Mutating a minibinder against 5-hydroxyisourate hydrolase

The target is 5-hydroxyisourate hydrolase: MITTHVLDTALGQPGAGIKVQLSLLDTDNWVDVTQGTTNQDGRIPGWLDGKTLLAGTYRIRFELQDYLLSQQQPVFYPYAEIVFVVADPAAHFHIPLLLSPFGYSTYRGS

The starting binder, the first baseline, is: SQAHRTKVLLEFIKELMEYFEKNLEQGNYAEVYATKQDLRRLLKAAKKYGFKEVEKFLEEFLEKYEGIQ

A model of the two together, with the target as the first chain:
């Protein structure tokens, strides 16, 4: 299972309404797996429901520009892309985004 | 609502605190430092926007680990 959570650390609020795309690397191309929009909690519940994950290299892409504009914050990062490995597709991979105007961080959560 | 935002913030912060403690136990000090900066940034936001319960929760955690970089 792959989950995400967006927190706006500059405003102390969930990053709601952010479009997020998950892709799997196939040879030299990214193949779409799923997409969603963060809810009022900054999460995308069930965005992988009905899908079987494969082991491989994944990319999660957060579309940040419209959110940052809506919050009247600078758009230094119009999007963010995080690439990570799924060795065991039965495991849980929680990949949050901690966002501020001139920095972001991510980590594998629980 | 403010109560809802407080609940969501506390849930996220608990995840971040668990990540901090896991990396500290494993000796991953670069991640410990980076995570502590994220927690400090959240404390600054909690003070600025009046999230008193979040502020207290973060202050107690950061005080517990004040001797860590």
């Amino acid at each position: 299972m792959i989950t995400t959570h967006v927190l706006d650390t500059a405003l102390g609020q969930p990053g709601a309404g952010i479009k997020v795309q998950l892709s799997l690397l196939d040879t030299d191309n990214w193949v779409d797996v799923t997409q969603g929009t963060t809810n009022q909690d900054g999460r995308i519940p069930g965005w992988l429901d009905g899908k079987t994950l494969l082991a491989g290299t994944y990319r999660i892409r957060f579309e940040l520009q419209d959110y940052l504009l809506s919050q009247q914050q600078p758009v230094f990062y119009p999007y963010a892309e995080i690439v990570f490995v799924v060795a065991d597709p039965a495991a849980h991979f929680h990949i949050p985004l901690l966002l501020s105007p001139f920095g972001y961080s991510t980590y594998r959560g629980s | 609502s403010q109560a809802h935002r407080t609940k969501v913030l506390l849930e996220f912060i608990k995840e971040l605190m668990e990540y901090f403690e896991k990396n500290l136990e494993q000796g991953n000090y670069a991640e410990v430092y980076a995570t502590k900066q994220d927690l400090r940034r959240l404390l600054k936001a909690a003070k600025k926007y009046g999230f008193k319960e979040v502020e207290k929760f973060l202050e107690e955690f950061l005080e517990k680990y004040e001797g860590i970089q």

All structures and binding effects described here are computed predictions, not measurements.

Mutant 1. Q: Is R41F, in the binder's second helix, likely to strengthen binding? A: No, it is predicted to weaken it. R41 rests against target T9, whereas the phenylalanine mutant cannot be placed reliably on the target. A rigid ring may suit this target loop less well than a flexible, charged side chain. R41 stays.

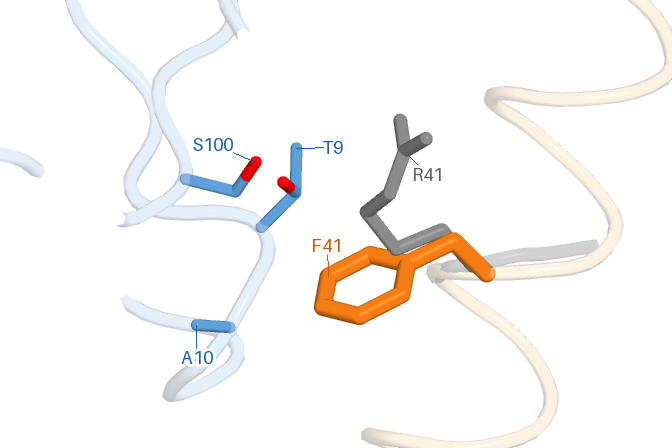
R41F laid onto the baseline pose, with the old side chain gray, the new one orange, and target T9, A10 and S100 blue. Each close-up shows one of several predicted models, with close polar atoms joined by dashes; the description keeps to bonds found in a majority of the models.

Mutant 2. Q: Rank L16K, in the first helix, against the baseline: which binds more strongly? A: The baseline is predicted to. L16 lies against target L98 and Y107, and with lysine no dependable binding arrangement emerges. The likely cost is burying a charge on a hydrophobic patch. L16 is kept.

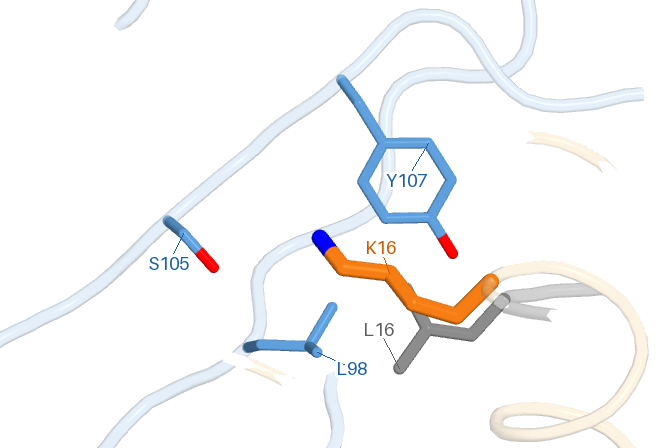
L16K beside target L98, S105 and Y107.

Mutant 3. Q: Is the first-helix pair H4Y and F12M worth pursuing for binding? A: Yes, it is predicted to bind better. Y4 keeps the hydrogen bond to target D41 and adds packing there. M12 still meets target H5 and L7 but trades P96 and L98 for P14, while binder E15 loses its salt bridge to target R43. Flexible methionine may fit more easily than a ring, though neither mutation can be credited alone. Both enter the baseline.

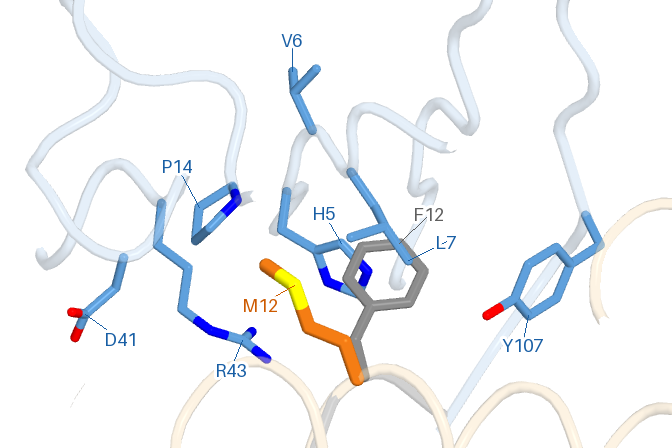
F12M among target H5, L7, P14 and R43.

Mutant 4. Q: Is the Y19H mutant, changed in the first helix, predicted to be the better binder? A: Yes, it is predicted better. Both rings lean on target Y107, so the contacts do not explain the gain. The smaller ring may simply sit more comfortably there. H19 is carried forward.

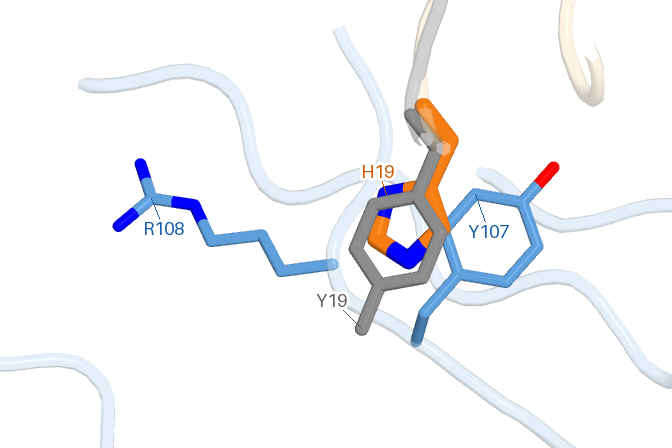
Y19H next to target Y107 and R108.

Mutant 5. Q: Is A45V, in the second helix, likely to strengthen binding? A: No, weaker binding is expected. A45 nestles against target L11, but valine only grazes T9, L11 and G12. Binder H19 gains a hydrogen bond to the backbone of target R108, while binder R5 loses its bond to target Q13 and binder R41 leaves target T9. The branched side chain may nudge the binder off this loop. A45 stays.

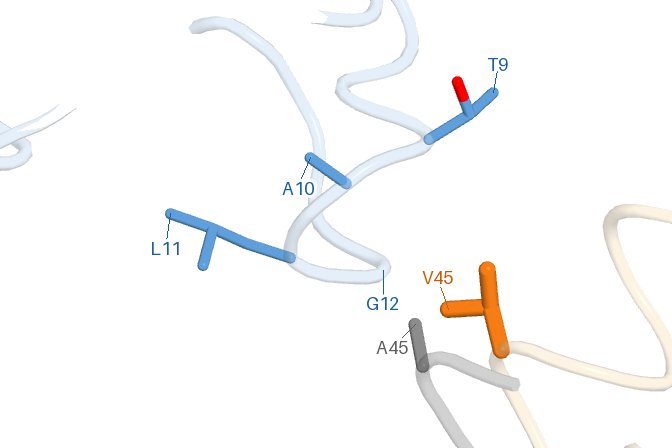
A45V facing target T9, A10, L11 and G12.

Mutant 6. Q: Which binds more strongly, the first-helix mutant E15D or the baseline? A: The mutant is predicted stronger. E15 only brushes target H5, H94 and Y107. D15 packs against target Y107 and hydrogen-bonds to both it and the S110 backbone. The shorter side chain seems to position its carboxylate better, outweighing a lost hydrogen bond between binder R5 and the backbone of target G12. D15 joins the baseline.

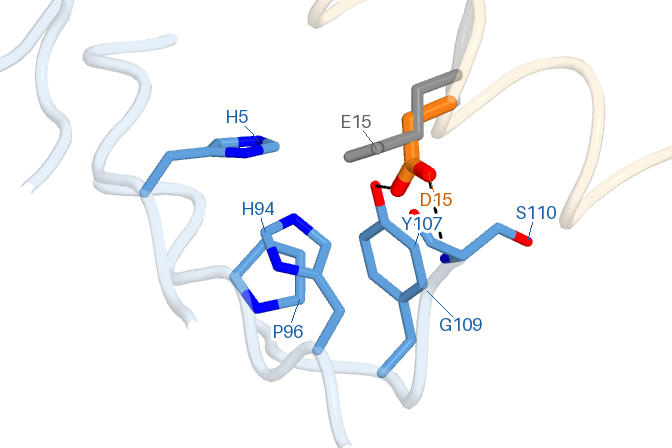
E15D with target H5, H94, Y107 and S110.

Mutant 7. Q: Is Y4T in the first helix, with L42K in the second, worth pursuing? A: No, it is predicted to bind far worse. In the baseline, Y4 hydrogen-bonds to target D41 and rests against it, and binder L42 covers target L7 and T9. The mutant yields no trustworthy complex. A charge against target L7 is a plausible cause, but the two mutations are not separated. Neither is kept.

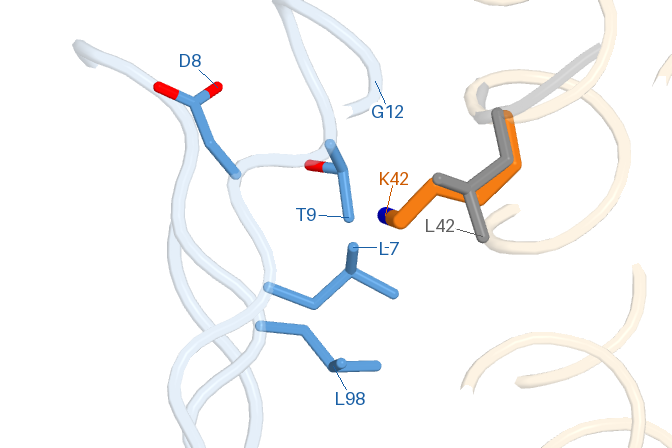
L42K laid onto the baseline pose, near target L7, T9 and L98.

Mutant 8. Q: Is Y4H, which restores the starting residue in the first helix, predicted to give the better binder? A: Yes, it is predicted better. Histidine keeps both the hydrogen bond and the packing with target D41, while binder M12 loses touch with target P14. These contacts leave the gain unexplained, although histidine can take a positive charge, which might suit aspartate. The result hints that F12M drives the gain in mutant 3, but the background has since changed. H4 returns to the baseline.

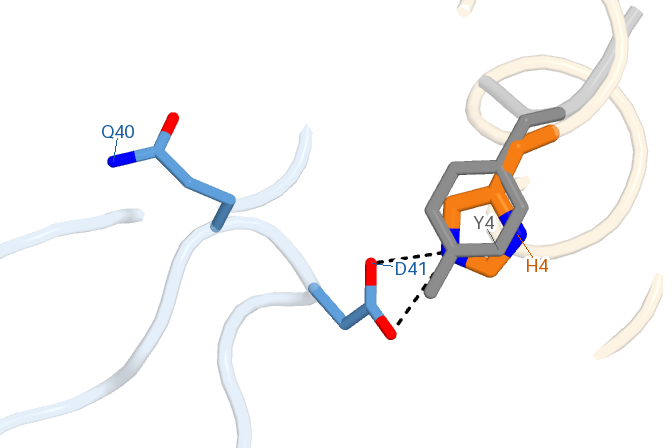
Y4H beside target Q40 and D41.

Mutant 9. Q: Is E31N, in the second helix, likely to strengthen binding? A: No, it is predicted to be about neutral. E31 just reaches target Y107, and N31 makes no lasting contact, so there is probably little to lose. The baseline keeps E31.

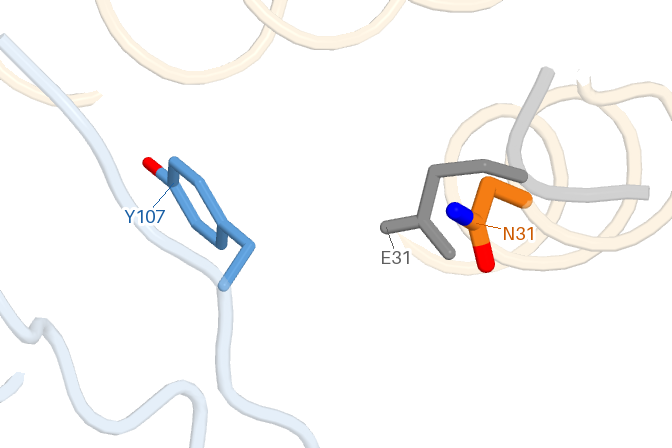
E31N near target Y107.

Mutant 10. Q: Rank M12S with R41T, one in each helix, against the baseline: which binds more strongly? A: The baseline, by a wide predicted margin. M12 fits against target H5, L7 and G42, whereas serine offers only a hydrogen bond to H5. R41 packs against target T9, while T41 merely skims T9 and S100. Binder R5 gains a bond to the target L11 backbone and binder V8 meets target P14, but binder H4 and L9 lose their packing on target D41 and Q13, respectively. Lost nonpolar contact probably matters, though the blame cannot be divided. Both mutations are dropped.

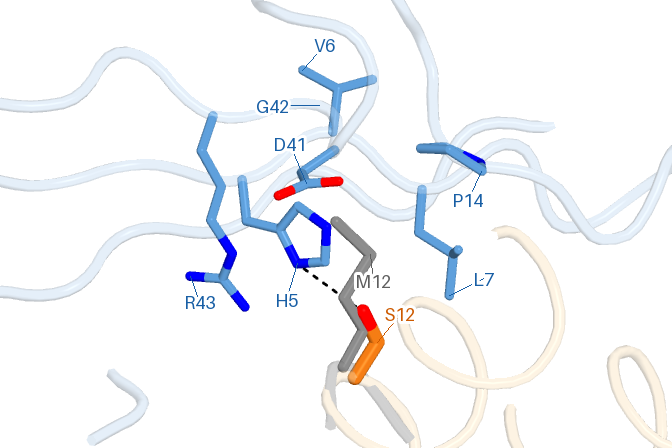
M12S among target H5, L7, P14 and G42.

Mutant 11. Q: Is L9V, in the first helix, worth pursuing for binding? A: Yes, it is expected to bind better. L9 lies along target G12, Q13 and P14, and valine keeps Q13 and P14. With no new contact to explain the gain, one inference is that a compact side chain lets the helix settle more easily against this strand. V9 enters the baseline.

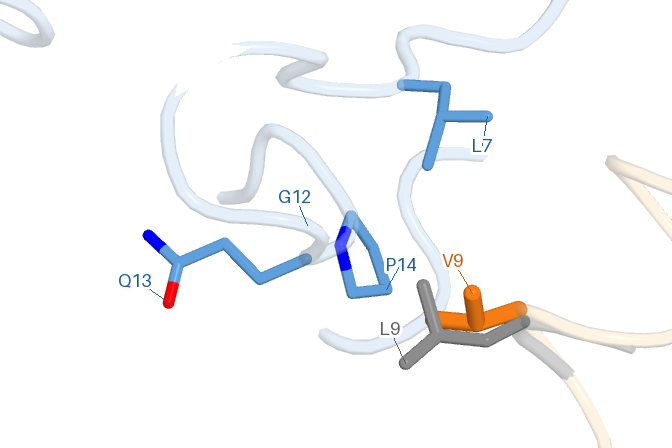
L9V alongside target L7, G12, Q13 and P14.

Mutant 12. Q: Is V9Y, at the same position, predicted to give the better binder? A: No, it is predicted far worse. Tyrosine contacts target L7 and G12 in place of Q13 and P14. New hydrogen bonds reach the target backbone, from binder H4 to Q40 and from binder R5 to L11 and G12. However, binder M12, R41 and L42 lose their packing on target G42, T9 and L7, respectively. The large ring seems to disturb the seating of both helices. V9 stays.

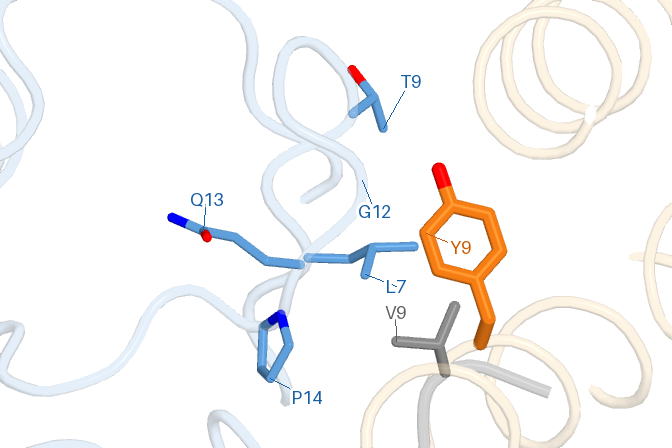
V9Y with target L7, T9, G12, Q13 and P14.

Mutant 13. Q: Is E31W, in the second helix, likely to strengthen binding? A: No, the prediction is weaker binding. Tryptophan turns a glancing touch on target Y107 into packing. Binder H19 gains contact with target G109 and a hydrogen bond to S110, and binder A45 meets target L11, but binder M12 loses target G42. The contacts do not readily explain the decline, though bulk at the edge may shift the central fit. E31 remains.

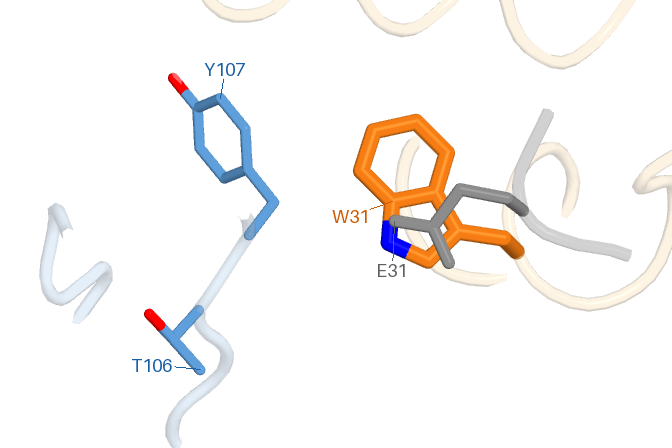
E31W beside target T106 and Y107.

Mutant 14. Q: Which binds more strongly, the first-helix mutant R5K or the baseline? A: Neither; their predicted binding is about equivalent. R5 now rests on target P14, while lysine finds no consistent partner, suggesting that this contact contributes little. R5 is retained.

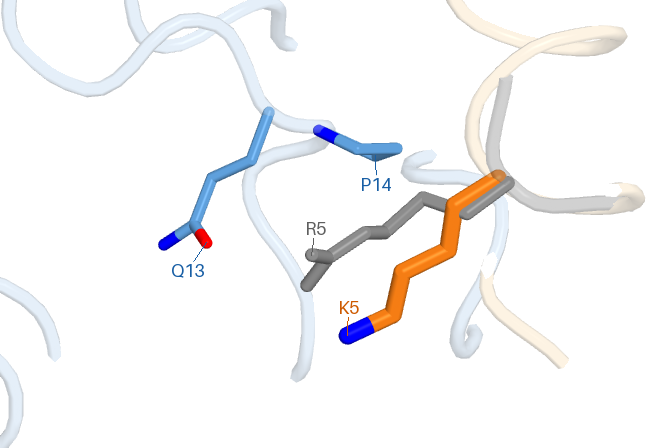
R5K near target Q13 and P14.

Mutant 15. Q: Is H19E, in the first helix, worth pursuing for binding? A: No, it is predicted to bind worse. Glutamate still lies against target Y107, but binder M12 loses contact with target G42. A carboxylate is probably a poorer partner for the target's tyrosine than a small aromatic ring is. H19 stays.

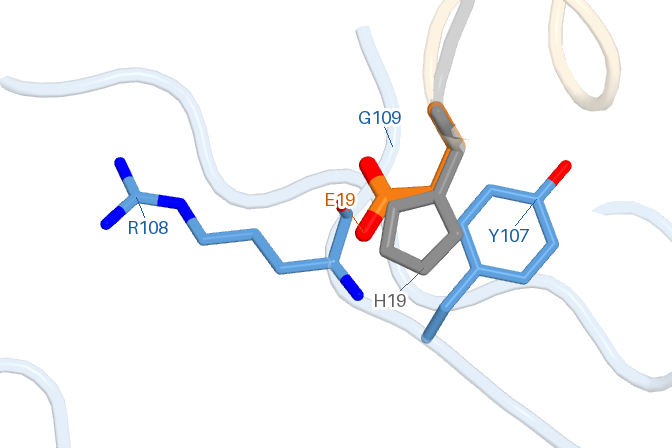
H19E with target Y107, R108 and G109.

Mutant 16. Q: Is the E18Q mutant, changed in the first helix, predicted to be the better binder? A: No, it is predicted comparable. Both side chains only graze target S110, so the charge here appears to matter little. The baseline keeps E18.

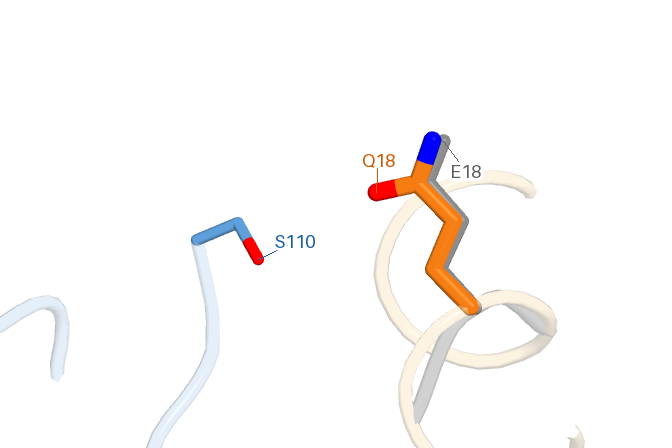
E18Q near target S110.

The best design carries L9V, F12M, E15D and Y19H. Its interface is modelled with confidence, and it is predicted to bind far better than the starting binder.

Its sequence is: SQAHRTKVVLEMIKDLMEHFEKNLEQGNYAEVYATKQDLRRLLKAAKKYGFKEVEKFLEEFLEKYEGIQ

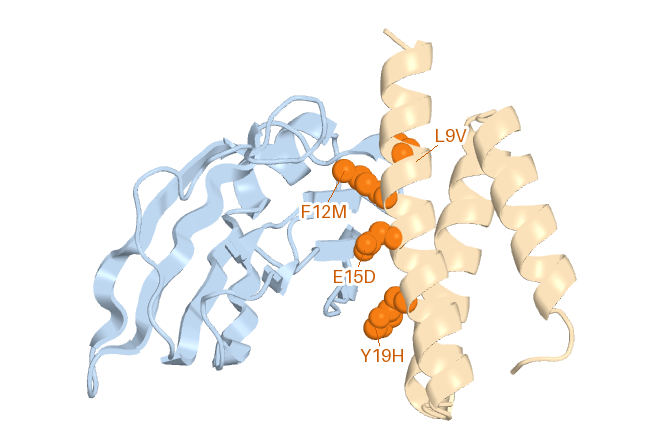
The final complex, with the target pale blue, the binder pale orange, and side chains that differ from the start as orange spheres.

For this target, the predictions favor a closely fitted nonpolar center with polar contacts around it. On the binder's first helix, that means compact V9 against target Q13 and P14, flexible M12 against target H5, L7 and G42, and hydrophobic L16 against target L98 and Y107. Around these, binder H4 hydrogen-bonds to target D41, the short acid D15 bonds to target Y107 and the S110 backbone, and the small ring of binder H19 rests on target Y107.

On the second helix, the predictions favor keeping long R41 at target T9, nonpolar L42 at target L7 and T9, and small A45 near target L11. Binder V8, D38, Y49 and F51 also contact the target, but their preferences are untested. The conservative mutations tried at binder positions 5, 18 and 31 make little predicted difference.

The predictions argue against large rings at binder positions 9, 31 and 41, valine at 45, lysine at 16 and glutamate at 19. Serine at 12 and lysine at 42 are also suspect, though each is tested only in a double mutant. Added contacts tend not to improve predicted binding when a bulkier side chain disrupts the existing packing.